Editing a minibinder against an AraC effector-binding domain

The target is an AraC effector-binding domain-containing protein from Bacteroidota, and the sequence used here may be just one domain of it.

Target sequence: MNANIEIKEIPTLELAFITQIGHEGLGNAYAKLIQWAAPKGLLKEDSKMATIYHDSFKITDPDKVRMSACLILNEKTEVSGEIGLTTIEKGKFIVGHFEIGIHEFEKSWTGLFIWMNENGYKKAERNPFEIYHNNFNEHPEKIAIVDFYIPIE

The site is a mixed surface of helices, strands and loops. Its helical parts include the stretch from His23 to Pro39, along with Phe105, Glu106, Phe136 and Asn137. Strands contribute Met49, Tyr53, Met67, Glu130 and Tyr132, and loops supply Leu43, Lys44, Ile102 and His103, among others.

The binder is a helical miniprotein of 66 residues, and at the outset it has no reliably modeled position on the target.

Starting binder: MRRREDVTAEDLEEAIEEIMEAARGYSIGVVARKFAMFWPRNVKSPEEVLEALREFLEEVREEKRR

Here is the predicted structure of the unmutated complex.
Amino acid sequence: MNANIEIKEIPTLELAFITQIGHEGLGNAYAKLIQWAAPKGLLKEDSKMATIYHDSFKITDPDKVRMSACLILNEKTEVSGEIGLTTIEKGKFIVGHFEIGIHEFEKSWTGLFIWMNENGYKKAERNPFEIYHNNFNEHPEKIAIVDFYIPIE
Amino acid sequence: MRRREDVTAEDLEEAIEEIMEAARGYSIGVVARKFAMFWPRNVKSPEEVLEALREFLEEVREEKRR
């Protein structure tokens, strides 16, 4: 595995979010999030999207996996309507840095959980999440630059 | 002269529906991540959002033809 994997203390993150269920719902959630954020000027060069996973894909029907589409906030921001505010509480995480194709996300997550088990770490009862560092319009080969976060005890 | 300067929420919803139909058969999470990562930075208008969605649709259709 050619991932860069580290154990890090991560500070509290503030996020605007919409939670949706399943494959079709998450696309709508991101579209609505962006539609809300764009006129507010919240989609800046340093802005980052994140996805929080509330259910395990191993044991949950794909159409029932709860996922939150998130925009990481760098300033106080008021929300309304379908847009909520949430936080990722500061803590200790396994952080995997990946530069992968869009179809390699599941394999990469699996590899990171295998790494966790092989190195004796135990997942905490908090949600794993991923943070995207680029947009596909910015990469000619459509490579995702992404960090995966597993909360650990 | 045309007065088609306003993109509506309905226009965006229609584009999203076309993407979801074209992406039928993709694994869970692929479509979500495409939505999360297929945006230009510093988007300032609904027109730019719709244009990005149409580029996304073209990419999905091209991938499915392979």

All structures here are computed, so every effect on binding is a prediction and none is a measurement. Each variant is built from, and compared with, the best design so far, called the baseline. Edits always refer to the binder.

What happens when I28P and W39F are made together in helix 2?

Result: Predicted binding is stronger, and this variant becomes the baseline. The binder now takes up a defined position, with Pro28 against the target's His23 and Glu24, and Phe39 against its Ile34 and Leu43. Proline can suit the opening turn of a helix, and phenylalanine offers a smaller hydrophobic ring than tryptophan. Either might help, and this variant cannot separate them.

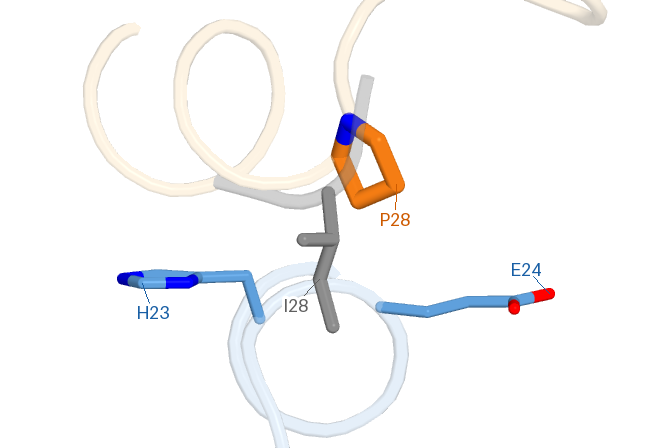
I28P beside target His23 and Glu24, with the old binder laid onto the new pose, the old side chain gray, the new one orange and target residues blue. These views use one predicted model apiece and draw its polar contacts as dashes; the text counts only contacts that most of the models share.

What does G29L do at the next position along helix 2?

Result: Computed binding goes up, and the edit is kept. Gly29 only grazes the target's His23, whereas Leu29 rests against both His23 and Met67. The leucine probably fills space that glycine leaves empty, and it also favors a helical backbone more than glycine does.

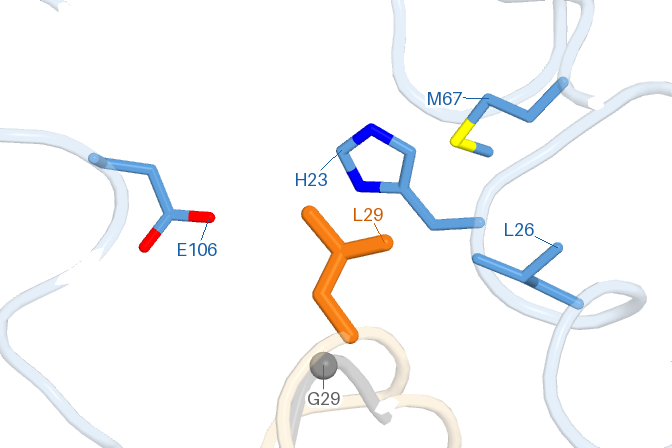
G29L with target His23, Leu26, Met67 and Glu106.

How does the binder respond to A36Y, also in helix 2?

Result: Predicted binding is much weaker, so alanine stays. Ala36 sits against the target's Tyr30 and Tyr132, and with tyrosine in its place the binder can no longer be placed reliably. The likely reason is that a methyl group fits between these aromatic side chains and another ring does not.

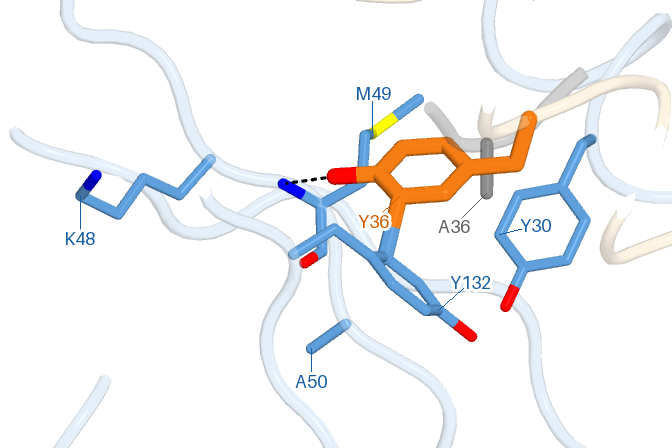
A36Y with target Tyr30, Met49 and Tyr132.

What follows from E59Y in helix 3?

Result: Computed binding is about the same, and the baseline stands. Glu59 touches the target's Asn137 and forms a salt bridge with its Lys142. Tyr59 gives these up and lies against target Phe136. The aromatic contact may roughly repay the lost charge pair, or the position may simply matter little.

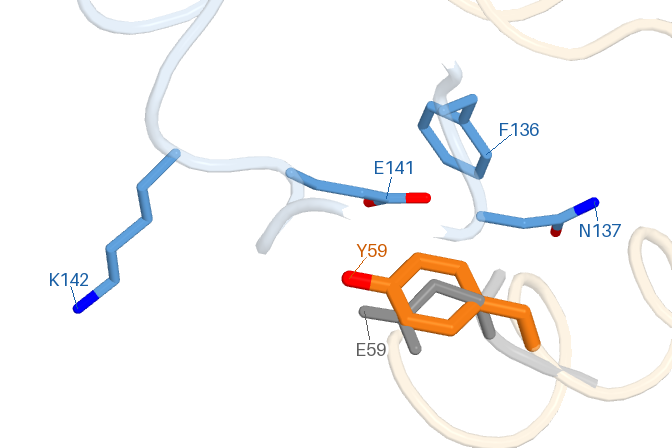
E59Y with target Phe136, Asn137 and Lys142.

What is the effect of P40L, in the loop after helix 2?

Result: Computed binding falls sharply, and the edit is not kept. Pro40 makes only glancing contact with the target's Asn135, yet the leucine variant has no dependable placement. So light a contact does not explain the loss. Proline restricts the backbone, and the loop may need that restraint in this baseline.

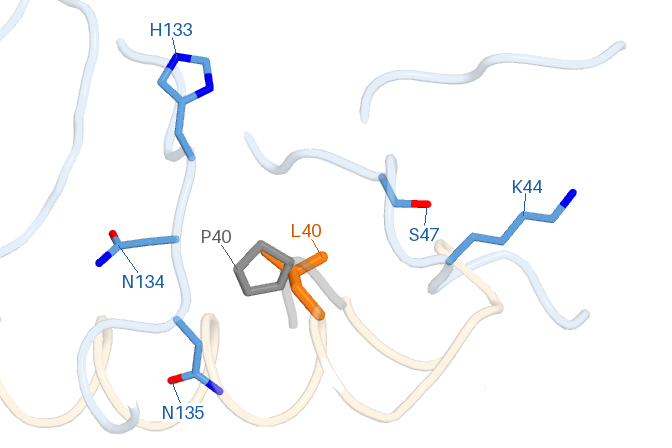
P40L near target Ser47, Asn134 and Asn135, with the variant laid onto the earlier design's pose.

What does L53F change in helix 3?

Result: The variant has stronger predicted binding and takes over as the baseline. Leu53 has no consistent contact with the target, while Phe53 reaches Ala31, Ile34 and Gln35 on a target helix. The larger ring seems to span a gap and cover partly hydrophobic surface. Elsewhere, binder Leu12 meets target Gln35 and binder Arg41 meets target Lys44, although binder Phe38 loses a backbone hydrogen bond to target Asn135.

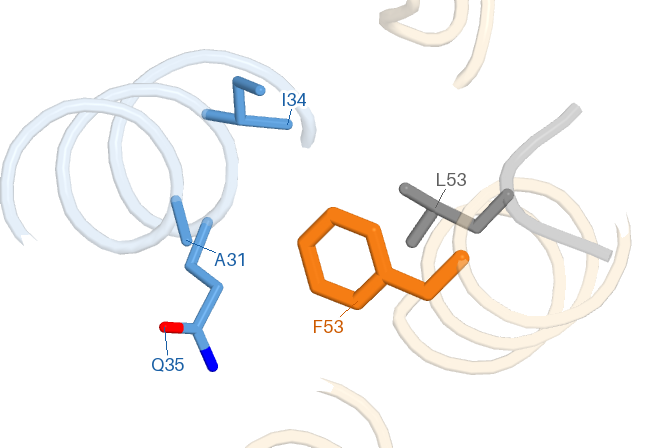
L53F with target Ala31, Ile34 and Gln35.

How does N42P, in the loop after helix 2, affect the design?

Result: Computed binding rises, and Pro42 is carried forward. Asn42 makes a backbone-to-backbone hydrogen bond with the target's Leu43, while Pro42 leans on target Glu45 instead. Binder Phe35 gains contact with target Ile34, and binder Pro40 with target Ser47. In exchange, binder Phe39 leaves target Leu43 and Met49, and binder Arg41 leaves target Lys44. With such mixed changes, the benefit may come from proline setting the shape of the loop.

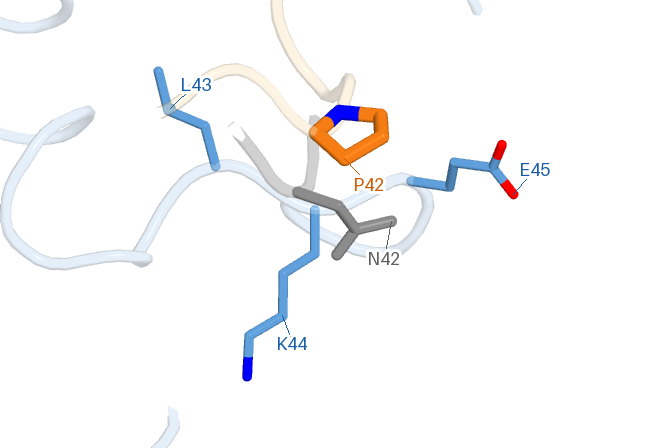
N42P with target Leu43, Lys44 and Glu45.

What happens when L12E in helix 1 is paired with K34Y in helix 2?

Result: Predicted binding is weaker, and neither edit is kept. Leu12 lies against the target's Gln35, and Glu12 hydrogen-bonds to it instead. Lys34 contacts target Ile102, whereas Tyr34 contacts Phe136, and binder Arg33 picks up Ile102. An exposed hydrogen bond competes with water and may not repay the lost leucine packing, but the tyrosine could equally be responsible.

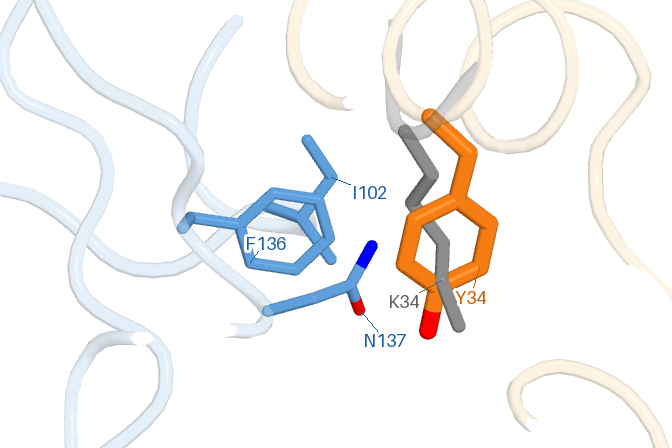
K34Y with target Ile102, Phe136 and Asn137.

What comes of combining R33M in helix 2 with R41E in the loop?

Result: Computed binding drops steeply, and the baseline is unchanged. Arg33 hydrogen-bonds to the target's Tyr53, lies against Phe105 and Tyr132, and forms salt bridges with Glu106 and Glu130. Binder Arg41 merely brushes target Leu43, Lys44 and Glu45. The variant has no reliable placement. Methionine cannot replace arginine's polar interactions, making R33M the likelier cause, though the charge reversal at position 41 may contribute.

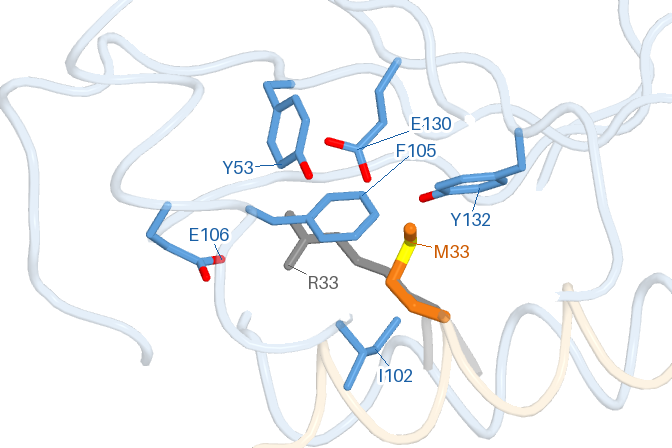
R33M near target Tyr53, Glu106, Glu130 and Tyr132, with the variant laid onto the earlier design's pose.

What does P28I, a return to the starting residue, do by itself?

Result: Computed binding goes down, so proline remains. Pro28 contacts the target's His23 and Glu24, while Ile28 holds only His23. Binder Leu29 also loses His23, although binder Phe53 gains target Ala31. Proline's compact, rigid ring probably helps seat this end of helix 2. The comparison supports a role for I28P in the first variant, but leaves that of W39F open.

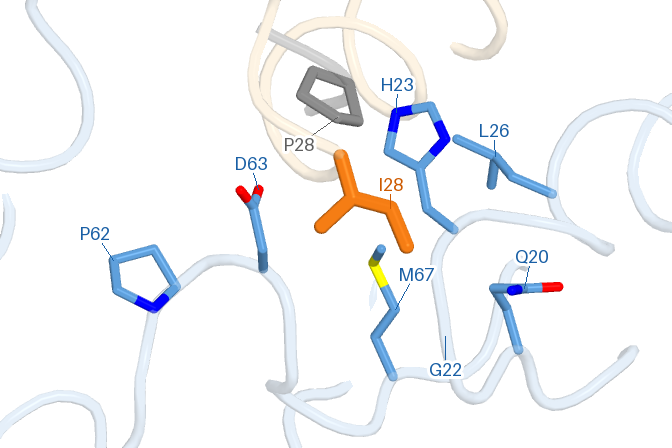
P28I with target His23, Leu26 and Met67.

How do R33M and A36K in helix 2 fare together with F53V in helix 3?

Result: Predicted binding is far weaker, and all three edits are discarded. The binder again lacks a trustworthy position. Methionine removes Arg33's salt bridges and hydrogen bond. Lysine puts a long, charged side chain where Ala36 nestles against the target's Tyr30, Met49 and Tyr132. Valine shortens the side chain that reaches target Ile34 and Gln35. Each is a plausible cause, and their shares cannot be separated.

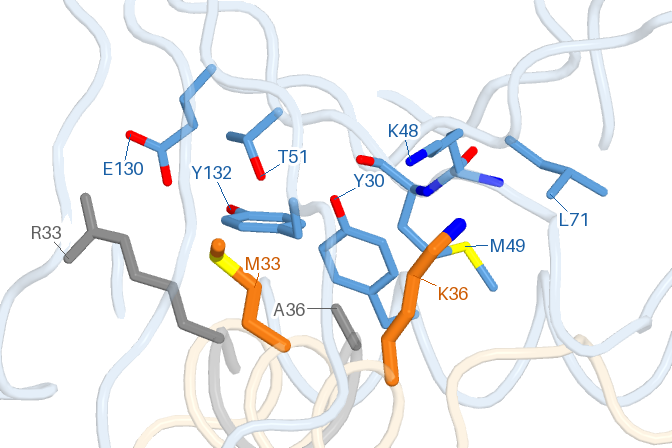
R33M and A36K near target Tyr30, Met49, Glu130 and Tyr132, with the variant laid onto the earlier design's pose.

What is the effect of E13D in helix 1?

Result: Predicted binding is essentially unchanged, and Glu13 stays. Both side chains only skim the target's Gln35. Shortening an acidic residue at the edge of the interface, with its charge preserved, appears to matter little.

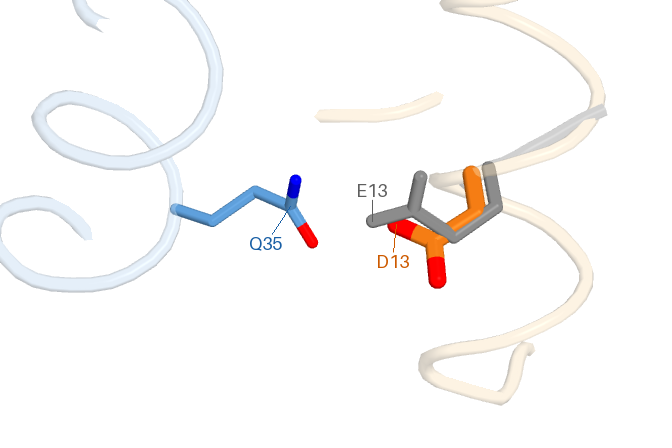
E13D with target Gln35.

What does the loop edit P40L do on the present baseline?

Result: Computed binding holds about level, and the edit is not adopted. Pro40 contacts the target's Ser47, while Leu40 reaches Ser47, Met49, Tyr132 and Asn134. Binder Arg41 also gains a backbone-to-backbone hydrogen bond with target Lys44. The added contacts bring no clear benefit, but the earlier steep loss is absent. The baseline has since acquired L53F and N42P, so firmer anchoring or the nearby proline may make Pro40 dispensable.

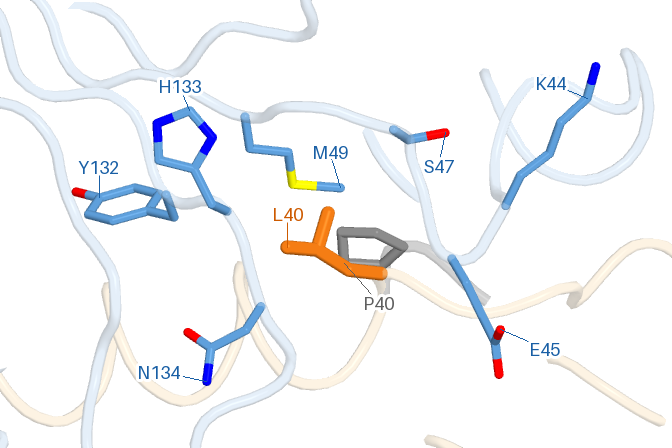
P40L with target Lys44, Ser47, Met49, Tyr132 and Asn134.

What happens when P28I in helix 2 joins the loop edits V43G and K44Q?

Result: There is a large fall in computed binding, and the baseline stays. Ile28 here retains proline's contacts with the target's His23 and Glu24. Binder Val43 rests on target Leu43, and binder Lys44 lightly touches target Ala38, Pro39 and Gly41, but neither Gly43 nor Gln44 keeps a lasting contact.

Helix 2 also changes partners. Its Val30, Phe35 and Ala36 lose target His103, Ile34 and Met49, respectively, while its Lys34, Phe38 and Phe39 gain target Asn137, Ile34 and His133. Since P28I alone costs less, the loop edits probably add to the loss, perhaps through glycine's flexibility and missing side chain.

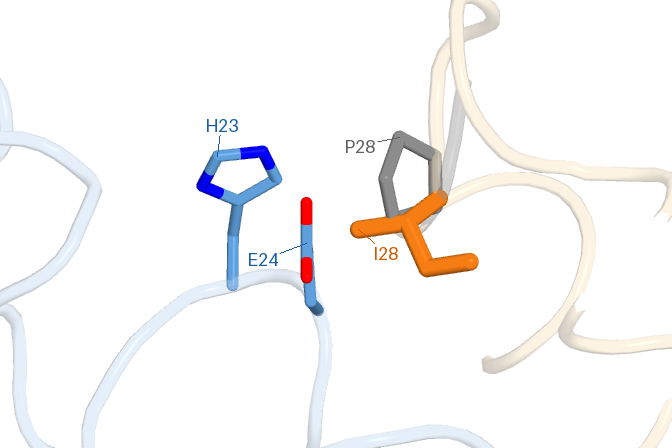
P28I with target His23 and Glu24.

What does R33L do as a single edit in helix 2?

Result: Predicted binding weakens greatly, and arginine is retained. Leu33 still lies against the target's Phe105 and Tyr132 and adds Ile102, but it cannot hydrogen-bond to Tyr53 or pair with Glu106 and Glu130. Binder Leu29, Val30 and Phe53 also lose contacts, while binder Met37 gains target Asn134. Hydrophobic packing alone seems insufficient in this acidic pocket, which fits both variants containing R33M.

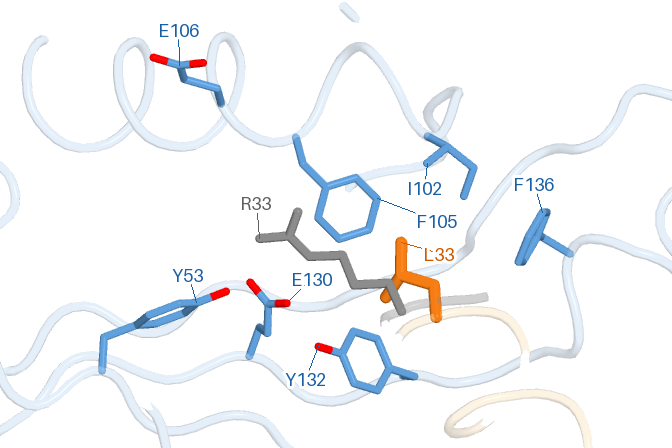
R33L with target Tyr53, Phe105, Glu106, Glu130 and Tyr132.

How does the neighboring helix 2 edit A32L turn out?

Result: Computed binding goes down a long way, so Ala32 stays. Alanine sits against the target's Leu26, whereas leucine contacts Tyr30 and Met67. Binder Pro28 loses target Glu24 and binder Phe35 loses target Ile34, though binder Phe53 gains target Ala31. The extra bulk probably keeps the helix from settling as it does with alanine.

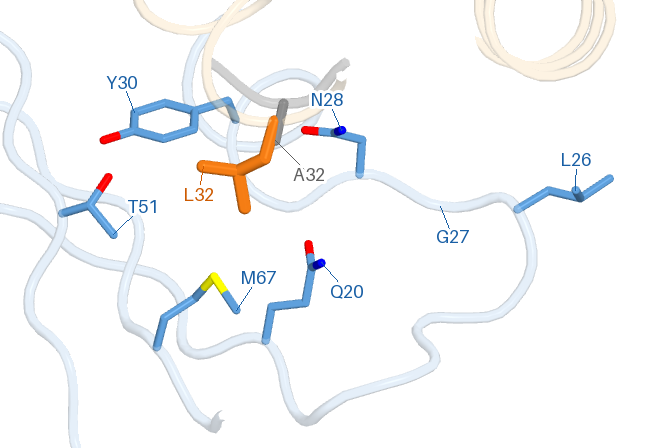
A32L with target Leu26, Tyr30 and Met67.

What results from I16V in helix 1, V30D in helix 2 and P40L in the loop?

Result: Predicted binding is stronger, and all three edits enter the baseline. Val16 keeps Ile16's contact with the target's Ala31. Binder Val30 lies against target Ile102 and His103. Asp30 keeps Ile102 and hydrogen-bonds to His103, although it brings a negative charge close to target Glu106. Leu40 extends beyond target Ser47 to Tyr132 and Asn134, and binder Arg41 again makes the backbone hydrogen bond with target Lys44.

P40L alone made little difference on this same baseline, so the gain seems to need at least one of the other edits. The Asp30 hydrogen bond is a plausible source, but no variant isolates it.

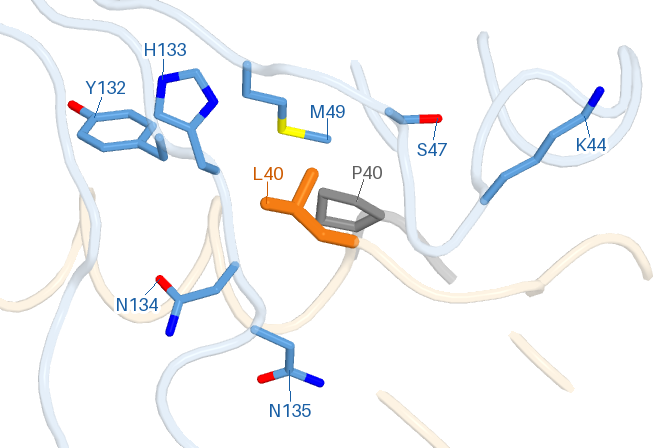
P40L with target Lys44, Ser47, Tyr132 and Asn134.

This last variant is the best design overall. It carries I16V, I28P, G29L, V30D, W39F, P40L, N42P and L53F. Its predicted binding is far stronger than that of the starting binder, and its interface is modeled with confidence.

Final binder: MRRREDVTAEDLEEAVEEIMEAARGYSPLDVARKFAMFFLRPVKSPEEVLEAFREFLEEVREEKRR

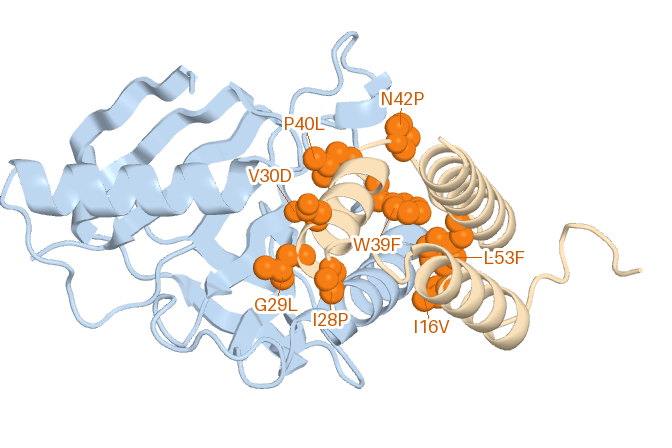
The final complex, with the target pale blue, the binder pale orange and side chains that differ from the start shown as orange spheres.

The predictions favor a binder whose helix 2 carries the interface. Position 33 calls for arginine, which pairs with the target's Glu106 and Glu130 and hydrogen-bonds to its Tyr53. Positions 32 and 36 favor small alanines, facing target Leu26 and the patch around target Tyr30 and Tyr132. Pro28 and Leu29 suit the surface by target His23, and Phe53 in helix 3 covers target Ile34 and Gln35.

In the loop, the predictions favor Pro42, and they tolerate Leu40 once Pro42 and Phe53 are present. Val16, Asp30 and Phe39 are supported only as parts of combinations, while positions 13 and 59 are indifferent to the substitutions tried. The changes to avoid are replacing Arg33 with a hydrophobic residue, adding bulk at 32 or 36, exchanging Pro28 for isoleucine and, less certainly, stripping the loop of its contacts at 43 and 44.